# Designing a minibinder against a DinB-like protein

This site asks a binder to satisfy two kinds of chemistry at once. Across its loops and helices, nonpolar prolines, leucines and an isoleucine lie among amides, a tyrosine and positively charged side chains. Covering nonpolar surface is generally favorable, but any polar group buried along the way loses its water and needs a new partner.

The target is a DinB-like domain-containing protein from the Terrabacteria group, and this sequence may be one domain of it: MKITQLSIDTLKRAQERLEETLAQMTVEEANAMPNPLIKSVTWLIWHTARELDYQMADLNNTKPLWLESDWSTKFGLDLPDDTQDWQHTPEEAAKVIVLDKKILQDYLAASIDFTVMYLEALTEASLSDIVDTNWTPAVTRQARIVSAIDDAVMHSGQAVYTRRLVIRK

The starting design is a helical minibinder of 80 residues: SLEERIERTTEEILQYLKEKGYLGRLGLSEEEVREALRFIVKAVLEPDPLLTFEEKKDIVREAFGYSPEIEREIDKIFDR

Every structure and every change in binding described here is computed, not measured in the lab. Each variant is built from, and compared with, the best design so far, called the reference. Target residues are always labelled as such; all others belong to the binder.

Variant 1. Glutamate in place of Lys76 looks like a wash for predicted binding. The position lies on helix 4, and neither side chain makes steady contact with the target, which probably explains why even a charge reversal passes unnoticed. The starting design remains the reference.

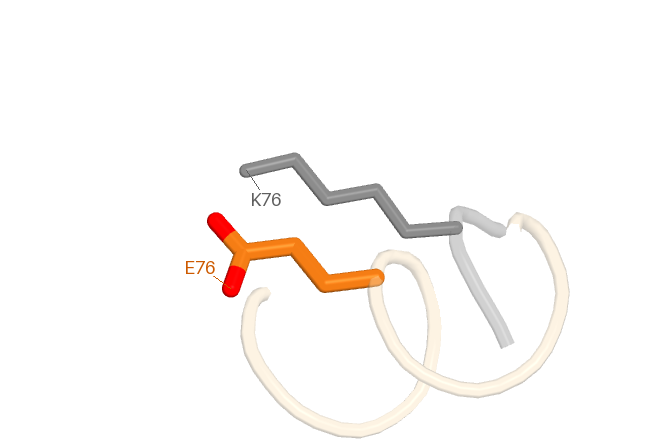
Glutamate (orange) in place of Lys76 (gray), with no target residue, blue in other close-ups, near enough to draw. Here and below, any dashes link polar atoms that lie close in one sampled model; the text goes by what most predictions agree on, which may be fewer bonds.

Variant 2. With glutamate in place of Ile59, the predicted association is weaker than in the reference. Ile59, on helix 3, rests against target Ile38 and Tyr161, whereas the variant cannot be placed on the target with confidence. A likely reason is the cost of putting a charge where a hydrocarbon meets largely nonpolar neighbors. Ile59 stays.

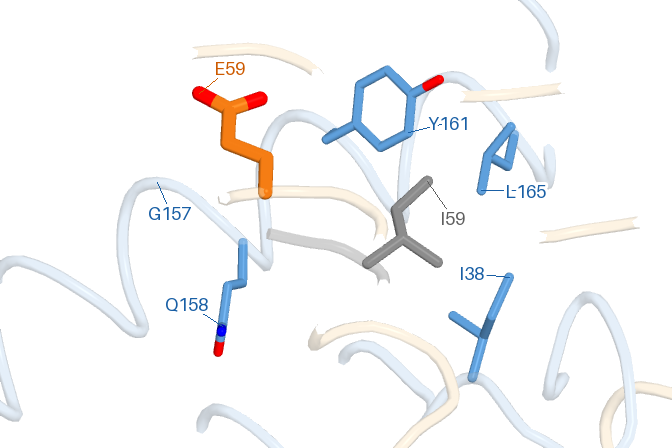
Glutamate in place of Ile59, overlaid on the reference pose near target Ile38, Gln158, Tyr161 and Leu165.

Variant 3. Valine in place of Thr9, lysine in place of Phe53 and lysine in place of Glu73 together greatly improve predicted binding. These positions, on helices 1, 3 and 4, have no steady target contact before or after, yet the interface changes. Leu50 gains a backbone hydrogen bond to target Arg164, and both Leu50 and Leu51 settle against target Leu165. Meanwhile, the binder's Leu26 and Leu37 leave target Leu37, and Ile40 leaves target Ile38. The benefit seems indirect, and no single substitution can be credited. All three enter the new reference.

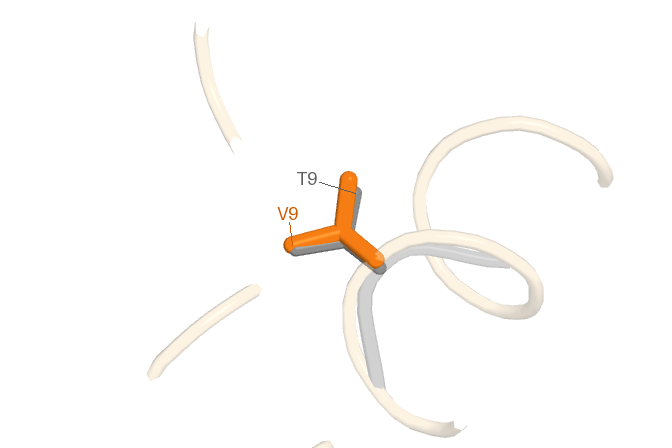
Valine in place of Thr9, with the old binder overlaid on the new pose and no target residue near enough to draw.

Variant 4. The binder bearing leucine in place of Ile40, alanine in place of Ile70 and aspartate in place of Glu71 is predicted to engage the target far less tightly than the reference does. Ile40, on helix 2, touches target Leu37, while the two helix 4 positions have no steady partner on the target. No reliable pose emerges. Altered shape at position 40 or poorer packing within the binder could be responsible, and the set is dropped.

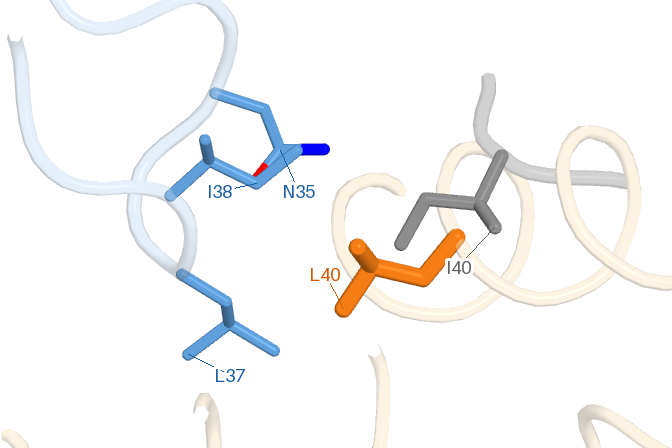
Leucine in place of Ile40, near target Asn35, Leu37 and Ile38.

Variant 5. Isoleucine in place of Glu55 looks like a large downgrade in computed binding. From helix 3, Glu55 lies against target Tyr161 and forms a salt bridge, a pairing of opposite charges, with target Arg164. Isoleucine offers nonpolar surface but no charge, which may be why the variant finds no convincing placement. Glu55 is kept.

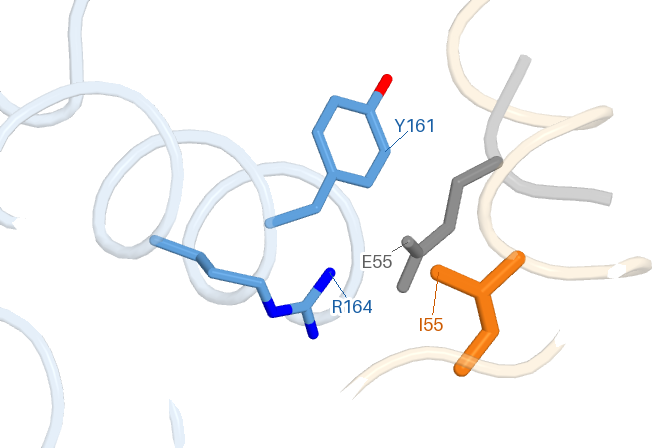
Isoleucine in place of Glu55, overlaid on the reference pose beside target Tyr161 and Arg164.

Variant 6. With serine in place of Leu26, the modelled grip on the target is far weaker than in the reference. This loop leucine leans on target Pro90, and without it the binder's position becomes uncertain. A small polar side chain is presumably a poor cover for the proline ring, and may also support the binder's own loop less well. The reference is unchanged.

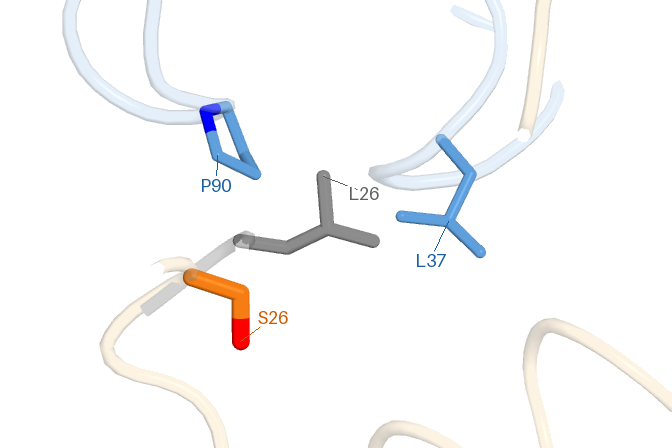
Serine in place of Leu26, near target Leu37 and Pro90.

Variant 7. Glutamine in place of Leu50 sharply weakens predicted binding. Besides its backbone hydrogen bond, this loop leucine nestles against target Arg164, Leu165 and Arg168; the variant has no trustworthy pose. Glutamine has the same backbone, so the loss probably begins with the side chain. Arginine carries a hydrocarbon stem beneath its charge, which can make leucine a better neighbor than one might expect. Leu50 stays.

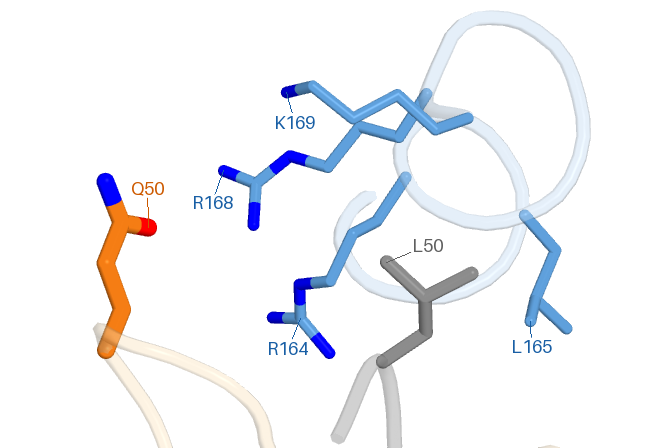
Glutamine in place of Leu50, overlaid on the reference pose near target Arg164, Leu165 and Arg168.

Variant 8. The binder carrying tyrosine in place of Ala36, methionine in place of Glu55 and serine in place of Asp58 is expected to hold the target less tightly than the reference does. On helix 2, Tyr36 trades target Leu37 for target Pro36 and makes a backbone hydrogen bond to target Asn35. On helix 3, Met55 and Ser58 still reach target Tyr161, but the salt bridge to target Arg164 and the hydrogen bond to target Gln158 disappear. Leu50 and Leu51 also leave target Leu165. These losses apparently outweigh the gains, which include a salt bridge from Asp48 to target Arg168. None of the three is kept.

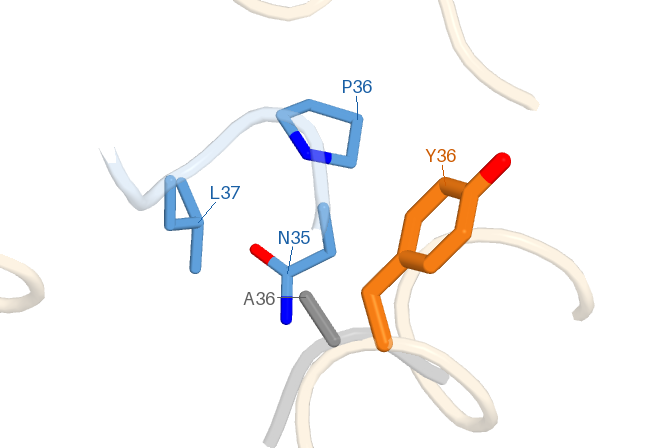
Tyrosine in place of Ala36, beside target Asn35, Pro36 and Leu37.

Variant 9. Threonine in place of Asp58 comes out as a downgrade in predicted binding. Asp58 hydrogen-bonds to target Gln158 and Tyr161, whereas threonine only grazes the glutamine. The binder shifts, regaining contacts with target Leu37 and Ile38 while Leu50 loses its hydrogen bond and its contact with target Leu165. This suggests that the carboxylate helps set the binder's orientation. Asp58 is retained.

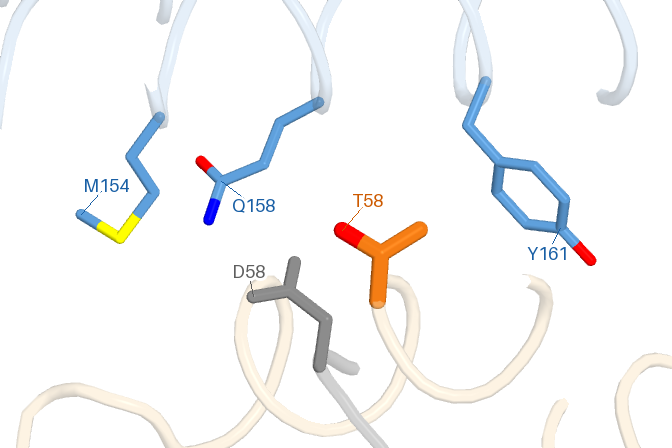
Threonine in place of Asp58, near target Met154, Gln158 and Tyr161.

Variant 10. With isoleucine in place of Leu26, lysine in place of Phe39 and phenylalanine in place of Leu50, the computed attachment is far weaker than in the reference. Phe39, on helix 2, covers target Pro34, Asn35 and Leu165, so lysine would bring charge to a mostly nonpolar patch. The other substitutions reshape side chains that meet target Pro90 and Leu165. With three changes and no dependable pose, blame cannot be divided, and all are discarded.

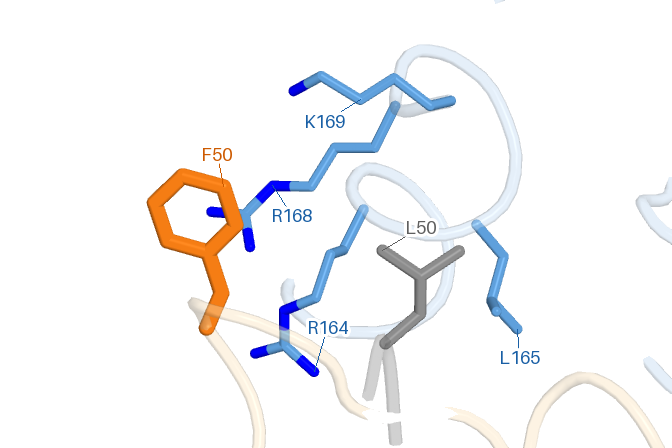
Phenylalanine in place of Leu50, overlaid on the reference pose near target Arg164, Leu165 and Arg168.

Variant 11. Valine in place of Leu28, leucine in place of Phe39 and valine in place of Ala63 together greatly weaken predicted binding. In the reference, the loop residue Leu28 touches target Pro36 and Pro90, and Ala63 on helix 3 meets target Leu37. Every replacement is nonpolar, yet the variant cannot be placed reliably. Two side chains shrink and one grows, so fit may matter as much as hydrophobicity. The reference stands.

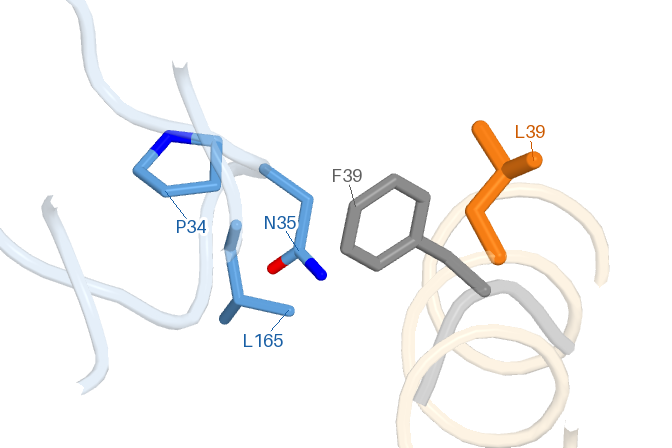
Leucine in place of Phe39, overlaid on the reference pose beside target Pro34, Asn35 and Leu165.

Variant 12. The binder bearing serine in place of Leu51, tyrosine in place of Arg61 and valine in place of Glu62 is predicted to engage far less tightly than the reference does. In the loop, Ser51 keeps target Tyr161 and hydrogen-bonds to target Arg164, but gives up target Leu165. On helix 3, Tyr61 just brushes target Trp86, where arginine had no steady contact. Val62 reaches target Lys39 and Leu44 but loses the hydrogen bond to target Gln158. Elsewhere, Glu55 loses both its partners and Leu50 slips off target Leu165. The new contacts seem a poor exchange for the old, and the set is dropped.

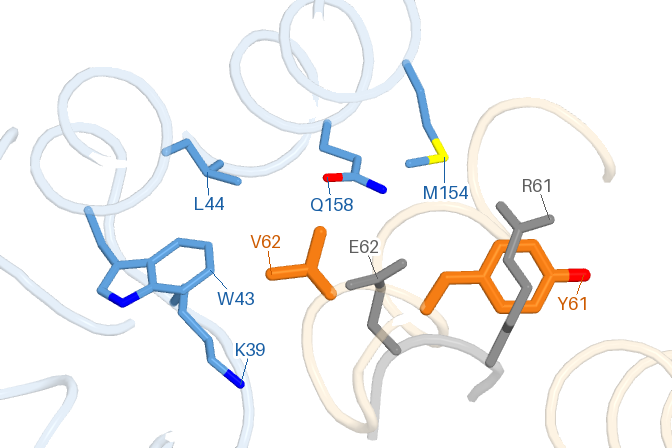
Valine in place of Glu62 and tyrosine in place of Arg61, near target Lys39, Trp43, Leu44 and Gln158.

Variant 13. Aspartate in place of Leu50 looks like a severe downgrade in modelled binding. A negative charge might seem a natural partner for target Arg164 and Arg168, but no credible pose results. As with glutamine, the likeliest explanation is the loss of leucine's nonpolar contact with those arginines and target Leu165. Leu50 stays.

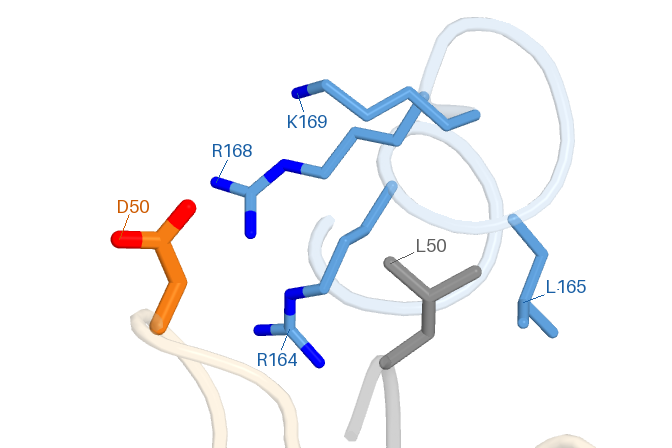
Aspartate in place of Leu50, overlaid on the reference pose near target Arg164, Leu165, Arg168 and Lys169.

Variant 14. With glutamine in place of Ile40, phenylalanine in place of Leu51 and tyrosine in place of Phe64, the predicted association is much weaker than in the reference. Ile40 and the helix 3 residue Phe64 both touch target Leu37, and both replacements add polar groups. Phenylalanine adds bulk where Leu51 meets target Tyr161 and Leu165. Either polarity or crowding could hurt, but the pose is too uncertain to tell. Nothing is carried forward.

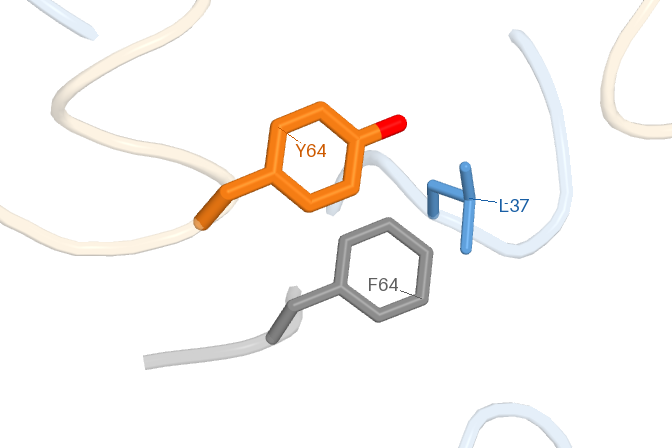
Tyrosine in place of Phe64, overlaid on the reference pose beside target Leu37.

Variant 15. Phenylalanine in place of Lys56 greatly improves predicted binding. Although this helix 3 lysine touches target Tyr161 in the starting design, it has no steady target contact in the reference, and neither does phenylalanine. Elsewhere, Ile40, Leu50 and Asp58 actually lose some packing, so the contacts do not explain the gain. The ring might steady the binder's own fold, but that is conjecture. This variant becomes the reference.

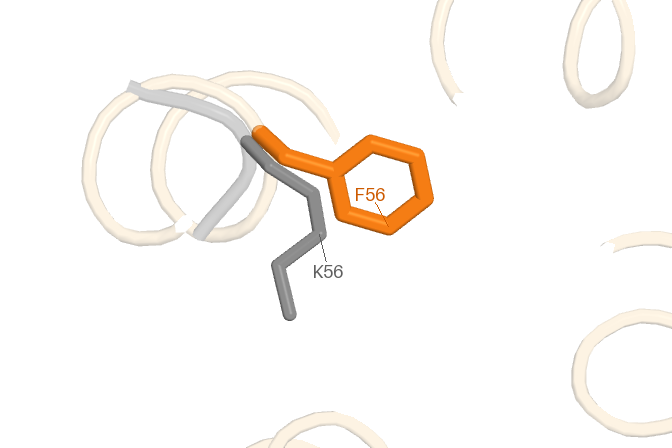
Phenylalanine in place of Lys56, with no target residue near enough to draw.

Variant 16. The binder carrying lysine in place of Leu50, lysine in place of Glu55 and aspartate in place of Glu62 is expected to hold the target far less tightly than the reference does. No reliable placement is found. Both lysines would bring positive charge toward target Arg164, one replacing its salt-bridge partner, so repulsion is plausible. Aspartate also shortens the side chain that reaches target Gln158. All three are set aside.

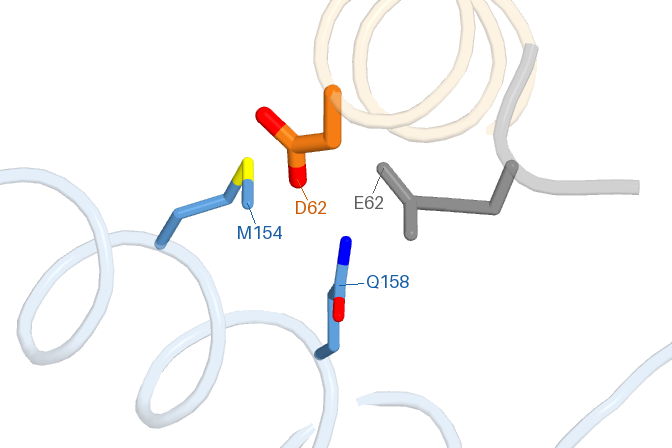
Aspartate in place of Glu62, overlaid on the reference pose near target Met154 and Gln158.

Variant 17. Isoleucine in place of Leu28 leaves predicted binding about where it is. Isoleucine keeps the contact with target Pro36 but loses target Pro90, while the binder's Leu37 picks up target Leu37. These small changes may offset each other. The reference keeps Leu28.

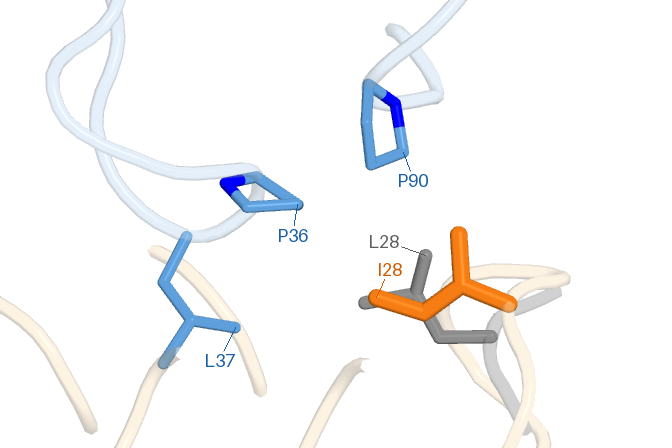
Isoleucine in place of Leu28, near target Pro36, Leu37 and Pro90.

The best design overall is variant 15, which has a confidently modelled interface and is predicted to bind far better than the start. It carries Val9, Lys53, Phe56 and Lys73: SLEERIERVTEEILQYLKEKGYLGRLGLSEEEVREALRFIVKAVLEPDPLLTKEEFKDIVREAFGYSPEIERKIDKIFDR

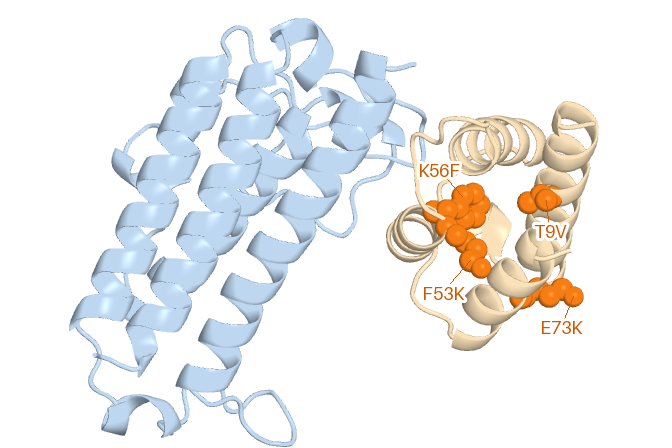
The final complex, with the target pale blue, the binder pale orange and side chains that differ from the start as orange spheres.

The predictions favor a binder that combines fitted nonpolar side chains with a few well-placed acids. Phe39, Leu50 and Leu51 gather around target Leu165, and Ile59 meets target Ile38 and Tyr161. Ala36, Ala63 and Phe64 cover target Leu37, while Leu28, where isoleucine is tolerated, spans target Pro36 and Pro90. Among the acids, Glu55 pairs with target Arg164, Asp48 pairs with target Arg168, Asp58 hydrogen-bonds to target Gln158 and Tyr161, and Glu62 rests against target Gln158.

Single substitutions give the clearest warnings: avoid polar or charged replacements for Leu26, Leu50 and Ile59, and avoid losing the carboxylates at 55 and 58. The case for keeping Phe39 and Leu51 is less direct, since they change only alongside other residues. Both predicted gains come from positions without steady target contact, so the predictions favor preserving the contact residues and seeking improvement in the helices that support them.